Side-chain swaps in an antibody against a Nitrobacteraceae protein

The target was a Nitrobacteraceae protein annotated as containing a biopterin-dependent aromatic amino acid hydroxylase family profile domain, and its sequence may represent a single domain. The site was a largely acidic surface of loops, flanked by helix and strand and dotted with leucines.

Target sequence: MADNPFAEFSLERAIGLRWTLRDIQADRLELSPVSDEDLRVLVELGLIELHDDGPELTPSGAAVLSG

Starting antibody Fv: VH: QVQLVQSGAEVKKPGSSVKVSCKASGGSISKHAISWVRQAPGQGLEWMGWILLKQGLTNYAQKFQGRVIITADESSNTAYMELNSLKSEDTAVYYCAKQRVIYNYDPGLNVALALAIWGQGTMVTVSS VL: DIVLTQTPLSLPVSLGDQASISCRSSQSLVNSVGETQLHWYLQKPGQSPKLLIYKVSNRLSGVPDRFSGSGSGTDFTLKISRVEAEDLGVYFCSQRLDGPPITFGAGTKLELK

Backbone model:
């Protein structure tokens, strides 16, 4: 199993970052805005990539939501 | 690059309906919202509503609630706006516009979801 | 609905002038994640609107640096440091706070004296 990529974050922060991943996965950013800070963190952690049509989960990002 | 191409100009009588199409190319209409915005001659921009096809949601401005129907067909990559019970005041150019995610990396990553892609507009004239 | 009030409605200029356009919102445009959702569009004669600046001050790629946006909360300004002929047209501010409805200011027509 992959390690917890959010281990260094508070529980509150980790919950928020997981919700941002879910919102990206579901393509619902029109209804659930995400902060620039969340996007920076998720890119740094390798959990999302930025594309012309929006952010997308990497395989590592998708694995976070399956476990 | 995503482009939006709209159906041609229409002349309608009061009381009739119009349905304007908006075909996307270079990208899907389903990921981000398609809005309809109109502009009467010499006037400003007026948002009519939007469809968020992937989520199965529509939202209409209060002024148009009950008269406007916004739909989309993913297989043809086309959105539609139908305006019923037309009046002379509905004479306007009707635009479709697509939300796009925009990234700026200076001074640091920042992101917006904004109406960055617009169709060419469809003139609808309502006269007796 | 959030009302955006633009002043002036008409702004006659000479080429090379500085231009300043104001947009005031009926409520704060800071959204649920702390970001300010105020955008600027330019509509040149006979053309569709084009996005110019997003989230107050961020220029879209290809927008000259003579355009600058500023403001916070409810009061916003678009400035053009040296107006060129291609800058003429109608400027609209717009908001999409956390979702619909999207609203626009009435527009400011930048035109030659």
């Amino acid at each position: 199993m992959a390690d917890n990529p959010f281990a260094e974050f508070s529980l509150e922060r980790a919950i928020g970052l997981r919700w941002t991943l879910r919102d990206i996965q579901a393509d619902r950013l029109e209804l659930s805005p995400v902060s620039d800070e969340d996007l920076r963190v998720l890119v740094e952690l390798g959990l999302i990539e930025l594309h012309d049509d929006g952010p997308e989960l990497t395989p590592s990002g998708a694995a976070v939501l399956s476990g | 690059q995503v482009q939006l191409v709209q159906s041609g100009a229409e002349v309608k009588k009061p009381g009739s309906s119009v349905k304007v199409s908006c075909k996307a190319s270079g990208g899907s209409i389903s990921k981000h919202a398609i809005s309809w915005v109109r502009q009467a001659p010499g006037q400003g921009l007026e948002w009519m509503g939007w469809i968020l096809l992937k989520q199965g949601l529509t939202n209409y401005a209060q002024k148009f609630q009950g008269r406007v129907i916004i739909t989309a067909d993913e297989s043809s990559n086309t959105a539609y706006m139908e305006l019923n019970s037309l009046k002379s005041e509905d004479t306007a150019v009707y635009y479709c516009a697509k939300q796009r995610v925009i990234y700026n990396y200076d001074p640091g990553l920042n992101v917006a979801l904004a109406l960055a892609i617009w169709g060419q507009g469809t003139m609808v004239t309502v006269s007796s | 609905d959030i009302v955006l009030t633009q002043t002036p409605l008409s702004l006659p200029v000479s080429l090379g002038d500085q231009a300043s356009i104001s947009c005031r919102s009926s409520q704060s445009l800071v959204n649920s994640v702390g970001e300010t959702q105020l955008h600027w569009y330019l509509q040149k004669p006979g053309q569709s609107p084009k996005l110019l600046i997003y989230k107050v001050s961020n220029r879209l790629s290809g927008v000259p640096d003579r355009f600058s946006g500023s403001g916070s909360g409810t009061d916003f300004t678009l400035k053009i440091s040296r107006v060129e002929a291609e800058d003429l047209g109608v400027y609209f501010c717009s908001q999409r706070l956390d979702g619909p409805p999207i609203t626009f200011g009435a527009g400011t027509k930048l035109e030659l004296k």

All structures here were modeled, so every effect on binding is a prediction rather than a measurement. Numbering is sequential along each chain. Antibody residues are marked heavy or light, and unmarked residues belong to the target. Each step was built on and compared with the best design so far, the incumbent, and swaps were kept only where stated.

1. Heavy K31->Y + heavy Y105->G was predicted to bind far worse. The lysine had formed salt bridges with target D27 and E56, and heavy Y105 had rested against L50. The variant could not be placed reliably, so blaming the loss of those contacts remains an inference.

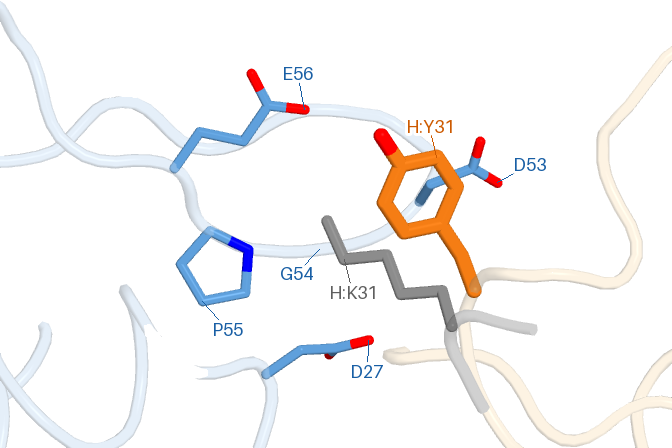
Heavy K31->Y near target D27, D53 and E56, with the old side chain gray, the new one orange and target residues blue. Each close-up shows one of several predicted models, with close polar atoms joined by dashes; the text follows the consensus of the predictions, so the two can differ.

2. With heavy H32->N + heavy L52->I, predicted binding was weaker. Asparagine lost the histidine's hydrogen bond to the target D53 backbone, while isoleucine kept the leucine's contact with E30 but not L31. Either loss could have mattered.

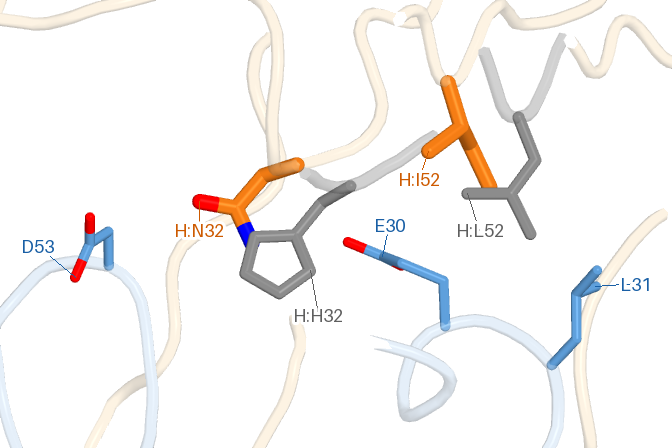
Heavy H32->N + heavy L52->I beside target E30, L31 and D53.

3. Heavy L57->D + heavy V101->W was predicted to bind better and became the incumbent. Aspartate still lay against target L31, while tryptophan kept the valine's contacts with G54 and P55 and also reached L29. The larger ring plausibly buried more nonpolar surface, although neither swap was tested alone.

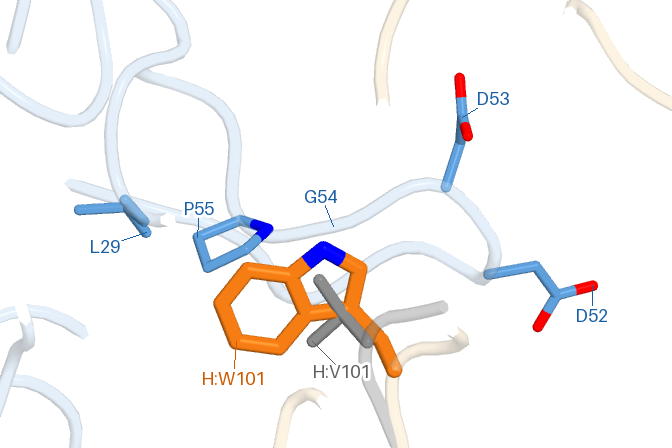
Heavy V101->W among target L29, G54 and P55.

4. Heavy Y103->P + light R96->K was inferior by the score. The tyrosine had covered target L50 and H51 and hydrogen-bonded to the H51 backbone, whereas proline only grazed D52. Lysine preserved the arginine's bond to the E30 backbone but lost its salt bridge and packing.

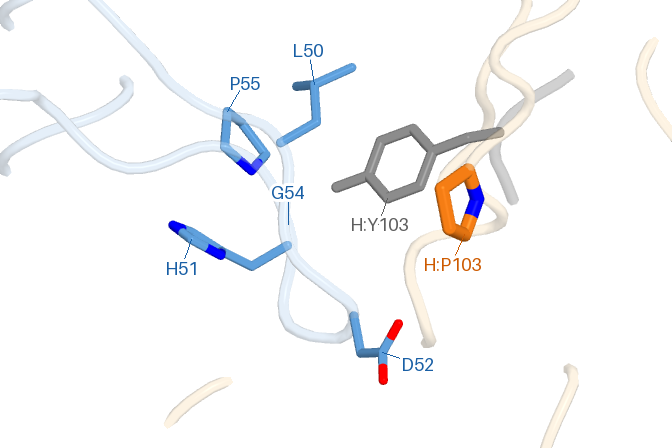
Heavy Y103->P alongside target L50, H51 and D52.

5. Heavy H32->N + heavy W101->V was less likely to bind, by the model. This time asparagine retained the bond to the target D53 backbone. Valine touched D53 and G54 but fell short of L29 and P55, suggesting that the tryptophan's reach was useful.

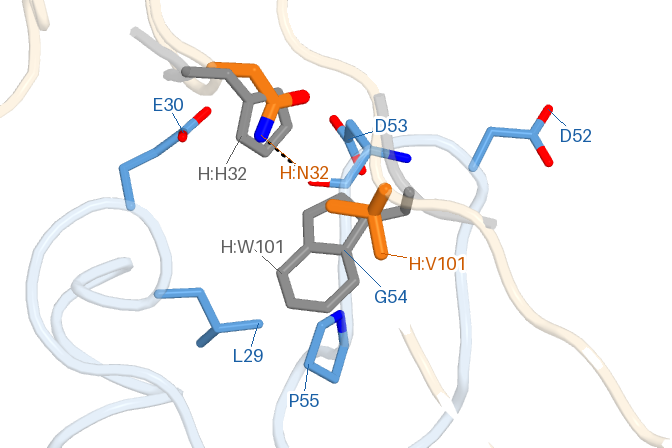
Heavy W101->V + heavy H32->N near target L29, D53, G54 and P55.

6. Heavy A33->K + heavy N110->D + light S32->T weakened predicted binding. Lysine gained a salt bridge with target D27, but neighboring heavy K31 and heavy H32 lost contacts. Aspartate replaced a hydrogen bond to D36 with a nearby like charge, probably a repulsive one. Threonine, like the serine before it, only brushed P33.

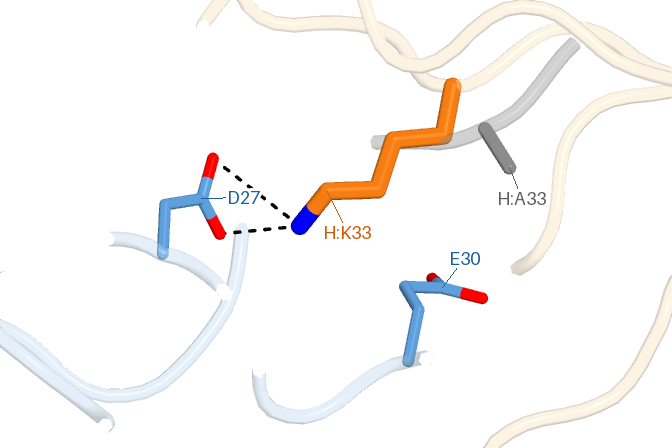
Heavy A33->K near target D27 and E30, with the old binder laid onto the new pose.

7. Heavy W101->Y + light R96->L left predicted binding about the same. Tyrosine covered target L29, G54 and P55 as tryptophan had, and added D53, while leucine gave up the arginine's hold on E30. Either both swaps were tolerated or their effects canceled.

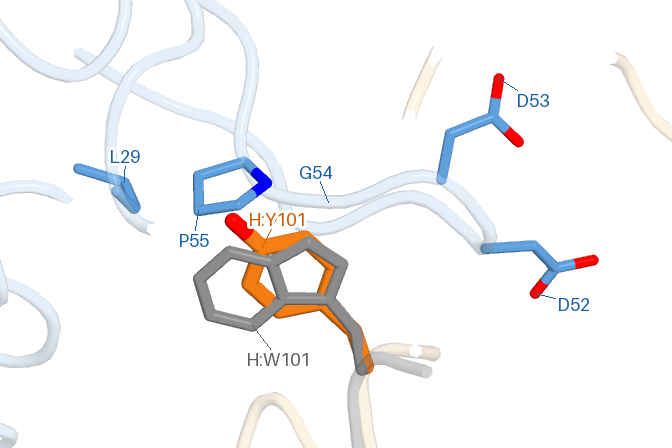
Heavy W101->Y among target L29, D53, G54 and P55.

8. Heavy H32->I + heavy Y103->H was predicted to bind worse. Isoleucine touched target D53, but its side chain could not hydrogen-bond to the backbone there. The new histidine stayed against L50 yet lost the tyrosine's packing and backbone bond at H51.

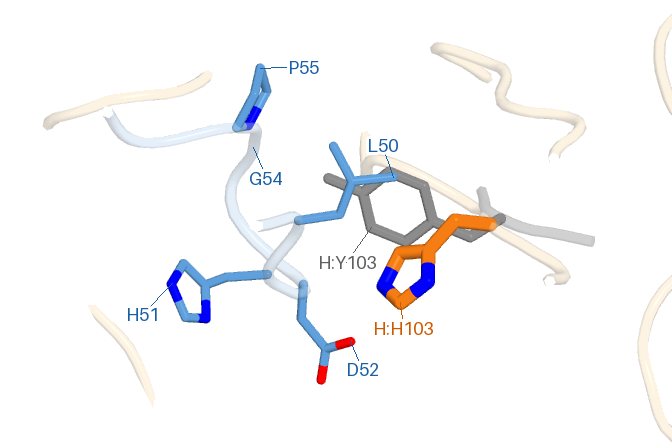
Heavy Y103->H beside target L50 and H51.

9. Heavy D106->S + light K55->S + light L60->F was superior by the score and became the incumbent. Light K55 gave up a salt bridge with target D36, and the other positions had no lasting contact before or after. Removing heavy D106 may have eased repulsion from the acidic site, but the contacts did not explain the gain.

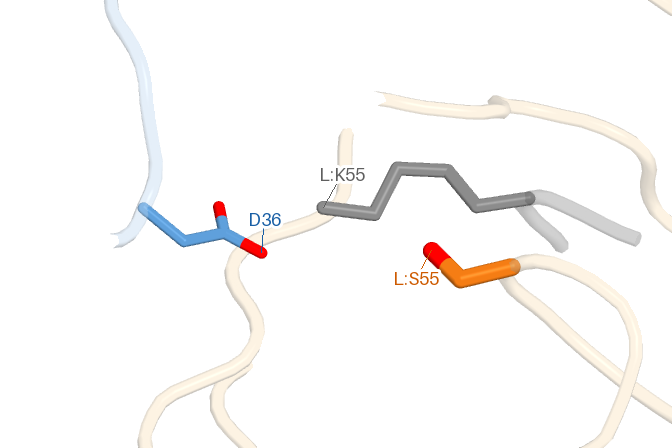
Light K55->S near target D36.

10. For heavy Y105->A + light G99->A, predicted binding was weaker. Trimming the tyrosine removed its contact with target L50, while the light swap lost only a glancing touch on E30. The missing ring seemed the likelier cause, though replacing glycine can also strain a loop.

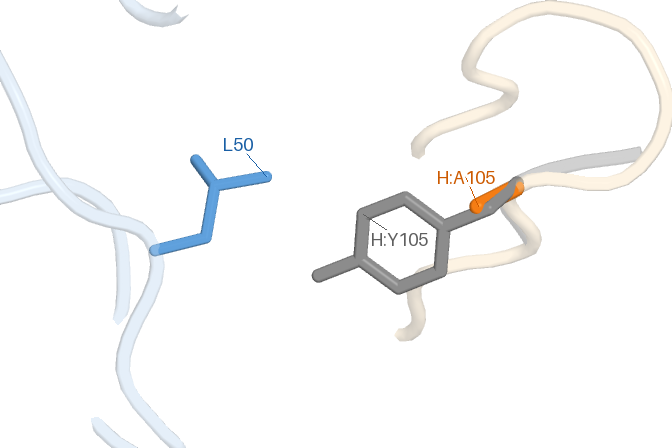
Heavy Y105->A next to target L50.

11. Heavy K31->A + heavy H32->R was predicted to bind about as well as the incumbent. Alanine surrendered the lysine's salt bridge, by then with target D53, while arginine formed new ones with D27 and E30. Moving the positive charge along the loop appeared to be an even trade.

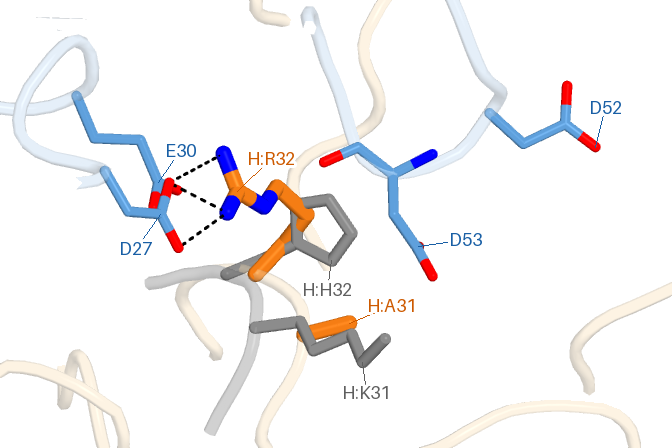
Heavy K31->A + heavy H32->R near target D27, E30 and D53.

12. Heavy L109->Y + light R96->K made binding less likely, by the model. Leucine had nestled against target L39, R40 and L50, but tyrosine missed L39, perhaps because a flat ring fitted poorly. Lysine kept the bond to the E30 backbone.

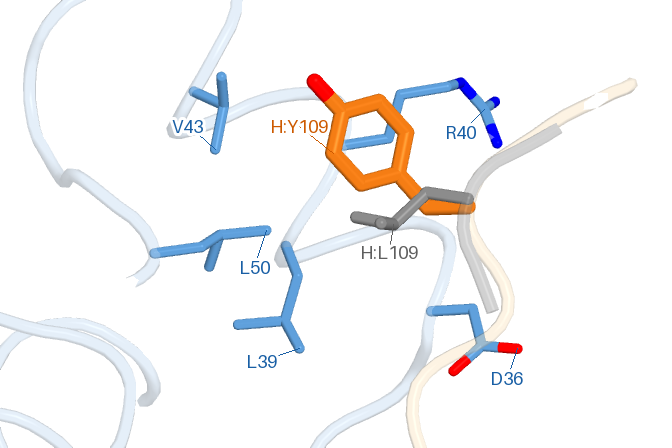
Heavy L109->Y among target L39, R40 and L50.

13. With heavy G56->D + heavy N110->T, predicted binding was stronger, and both swaps entered the incumbent. Heavy position 56 made no stable contact either way, and threonine lost the asparagine's hydrogen bond to target D36. Light P100 newly met L31, hinting at a shifted fit, but the direct contacts offered no explanation.

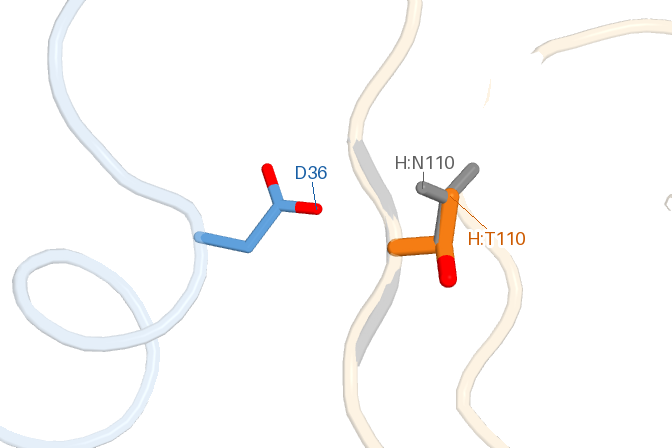
Heavy N110->T beside target D36.

14. Heavy A33->Y + heavy W101->K + heavy L109->E was far inferior by the score, and no dependable arrangement of the complex emerged. The alanine's backbone had bonded to target E30, while tryptophan and leucine had covered the patches around L29 and L39. Crowding the first spot and putting charges on the others were all plausible costs.

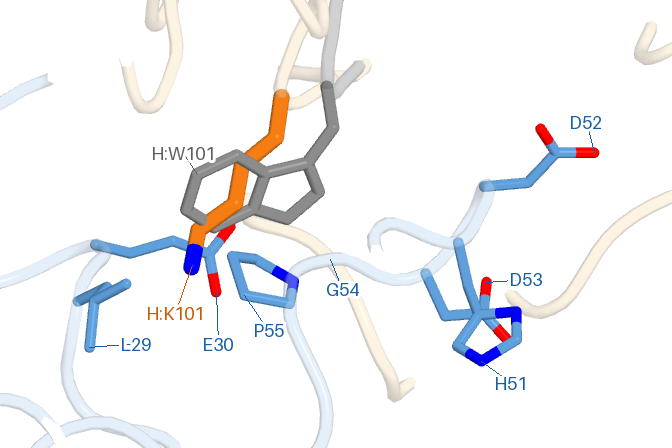
Heavy W101->K near target L29, G54 and P55, with the variant laid onto the earlier design's pose.

15. Heavy H32->R + heavy Q55->H + heavy T110->S was predicted to bind worse. Arginine again bridged to target D27 and E30, histidine reproduced the glutamine's contacts, and serine skimmed D36 as threonine had. The cost may have arisen elsewhere, since heavy W50 and light P100 both left L31.

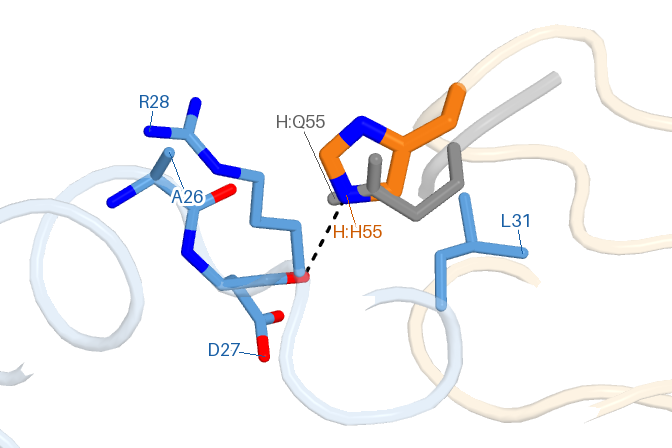
Heavy Q55->H alongside target A26, D27, R28 and L31.

16. Heavy T110->N + light P100->T gave weaker predicted binding. Asparagine restored the hydrogen bond to target D36, but L31 lost its contacts with the proline and heavy W50. Covering that leucine may have been worth more than the recovered bond.

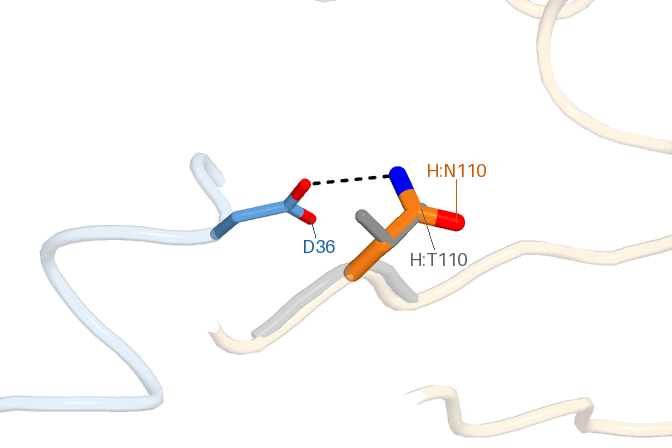
Heavy T110->N next to target D36.

17. Heavy L109->T + light R96->W was far less likely to bind, by the model. The smaller, polar threonine lost the leucine's fit against target L39 and R40 and scarcely reached L50. Tryptophan leaned on E30 without the arginine's backbone bond. Both changes could have contributed.

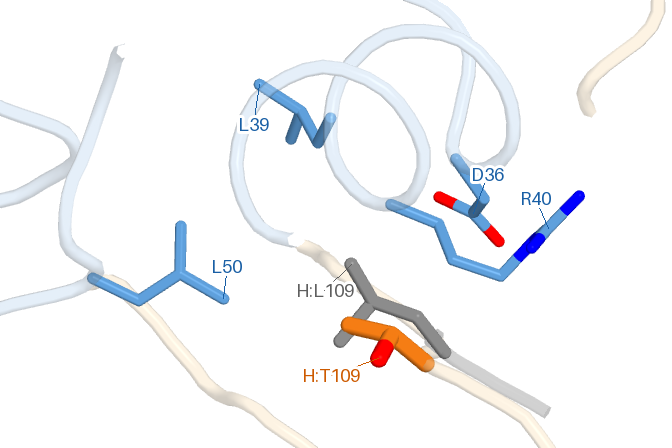
Heavy L109->T near target D36, L39, R40 and L50.

18. After heavy L52->I + heavy Q99->P + heavy W101->V, predicted binding was far weaker. Isoleucine kept its contacts with target E30 and L31, but valine again missed L29 and P55. Proline, like glutamine, hardly met E30, though it may have distorted the base of the third heavy-chain binding loop.

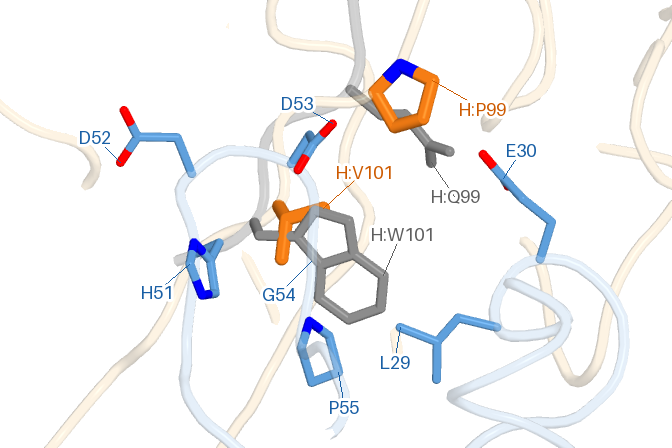
Heavy W101->V + heavy Q99->P near target L29, E30 and P55.

The best design overall was the incumbent from step 13, which had a confidently modeled interface and was predicted to bind far better than the start. It carried heavy G56->D + L57->D + V101->W + D106->S + N110->T, and light K55->S + L60->F.

Final sequence: VH: QVQLVQSGAEVKKPGSSVKVSCKASGGSISKHAISWVRQAPGQGLEWMGWILLKQDDTNYAQKFQGRVIITADESSNTAYMELNSLKSEDTAVYYCAKQRWIYNYSPGLTVALALAIWGQGTMVTVSS VL: DIVLTQTPLSLPVSLGDQASISCRSSQSLVNSVGETQLHWYLQKPGQSPKLLIYSVSNRFSGVPDRFSGSGSGTDFTLKISRVEAEDLGVYFCSQRLDGPPITFGAGTKLELK

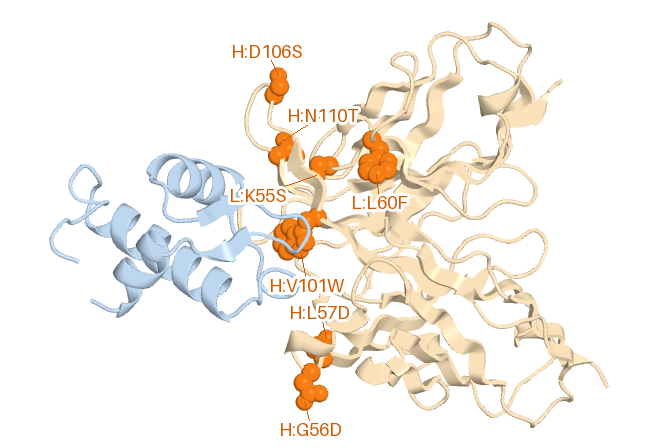
The final complex, with the target pale blue, the binder pale orange and side chains that differ from the start as orange spheres.

Because swaps always came in groups, the lessons for single positions are inferences. The predictions chiefly favored well-fitted cover for the nonpolar patches of this acidic site. That meant a large aromatic at heavy 101, tryptophan or possibly tyrosine, spanning target L29 and P55. It also meant tyrosines at heavy 103 and 105 against L50, and leucine at heavy 109 against L39, R40 and L50. Heavy W50, heavy L52 and light P100 supplied nonpolar side chains around L31.

The favored design framed these patches with polar contacts. Heavy H32 hydrogen-bonded to D53, heavy K54 paired with D27 and E30, and heavy Q55 and light R96 bonded to the target backbone. Near D36, the predictions favored designs with neutral threonine at heavy 110.

The predictions went against designs that shrank the main packing residues or made them charged, put proline at heavy 99 or 103, or added an acid at heavy 110. Extra salt bridges and hydrogen bonds were no reliable route to stronger predicted binding, particularly when packing was lost alongside them.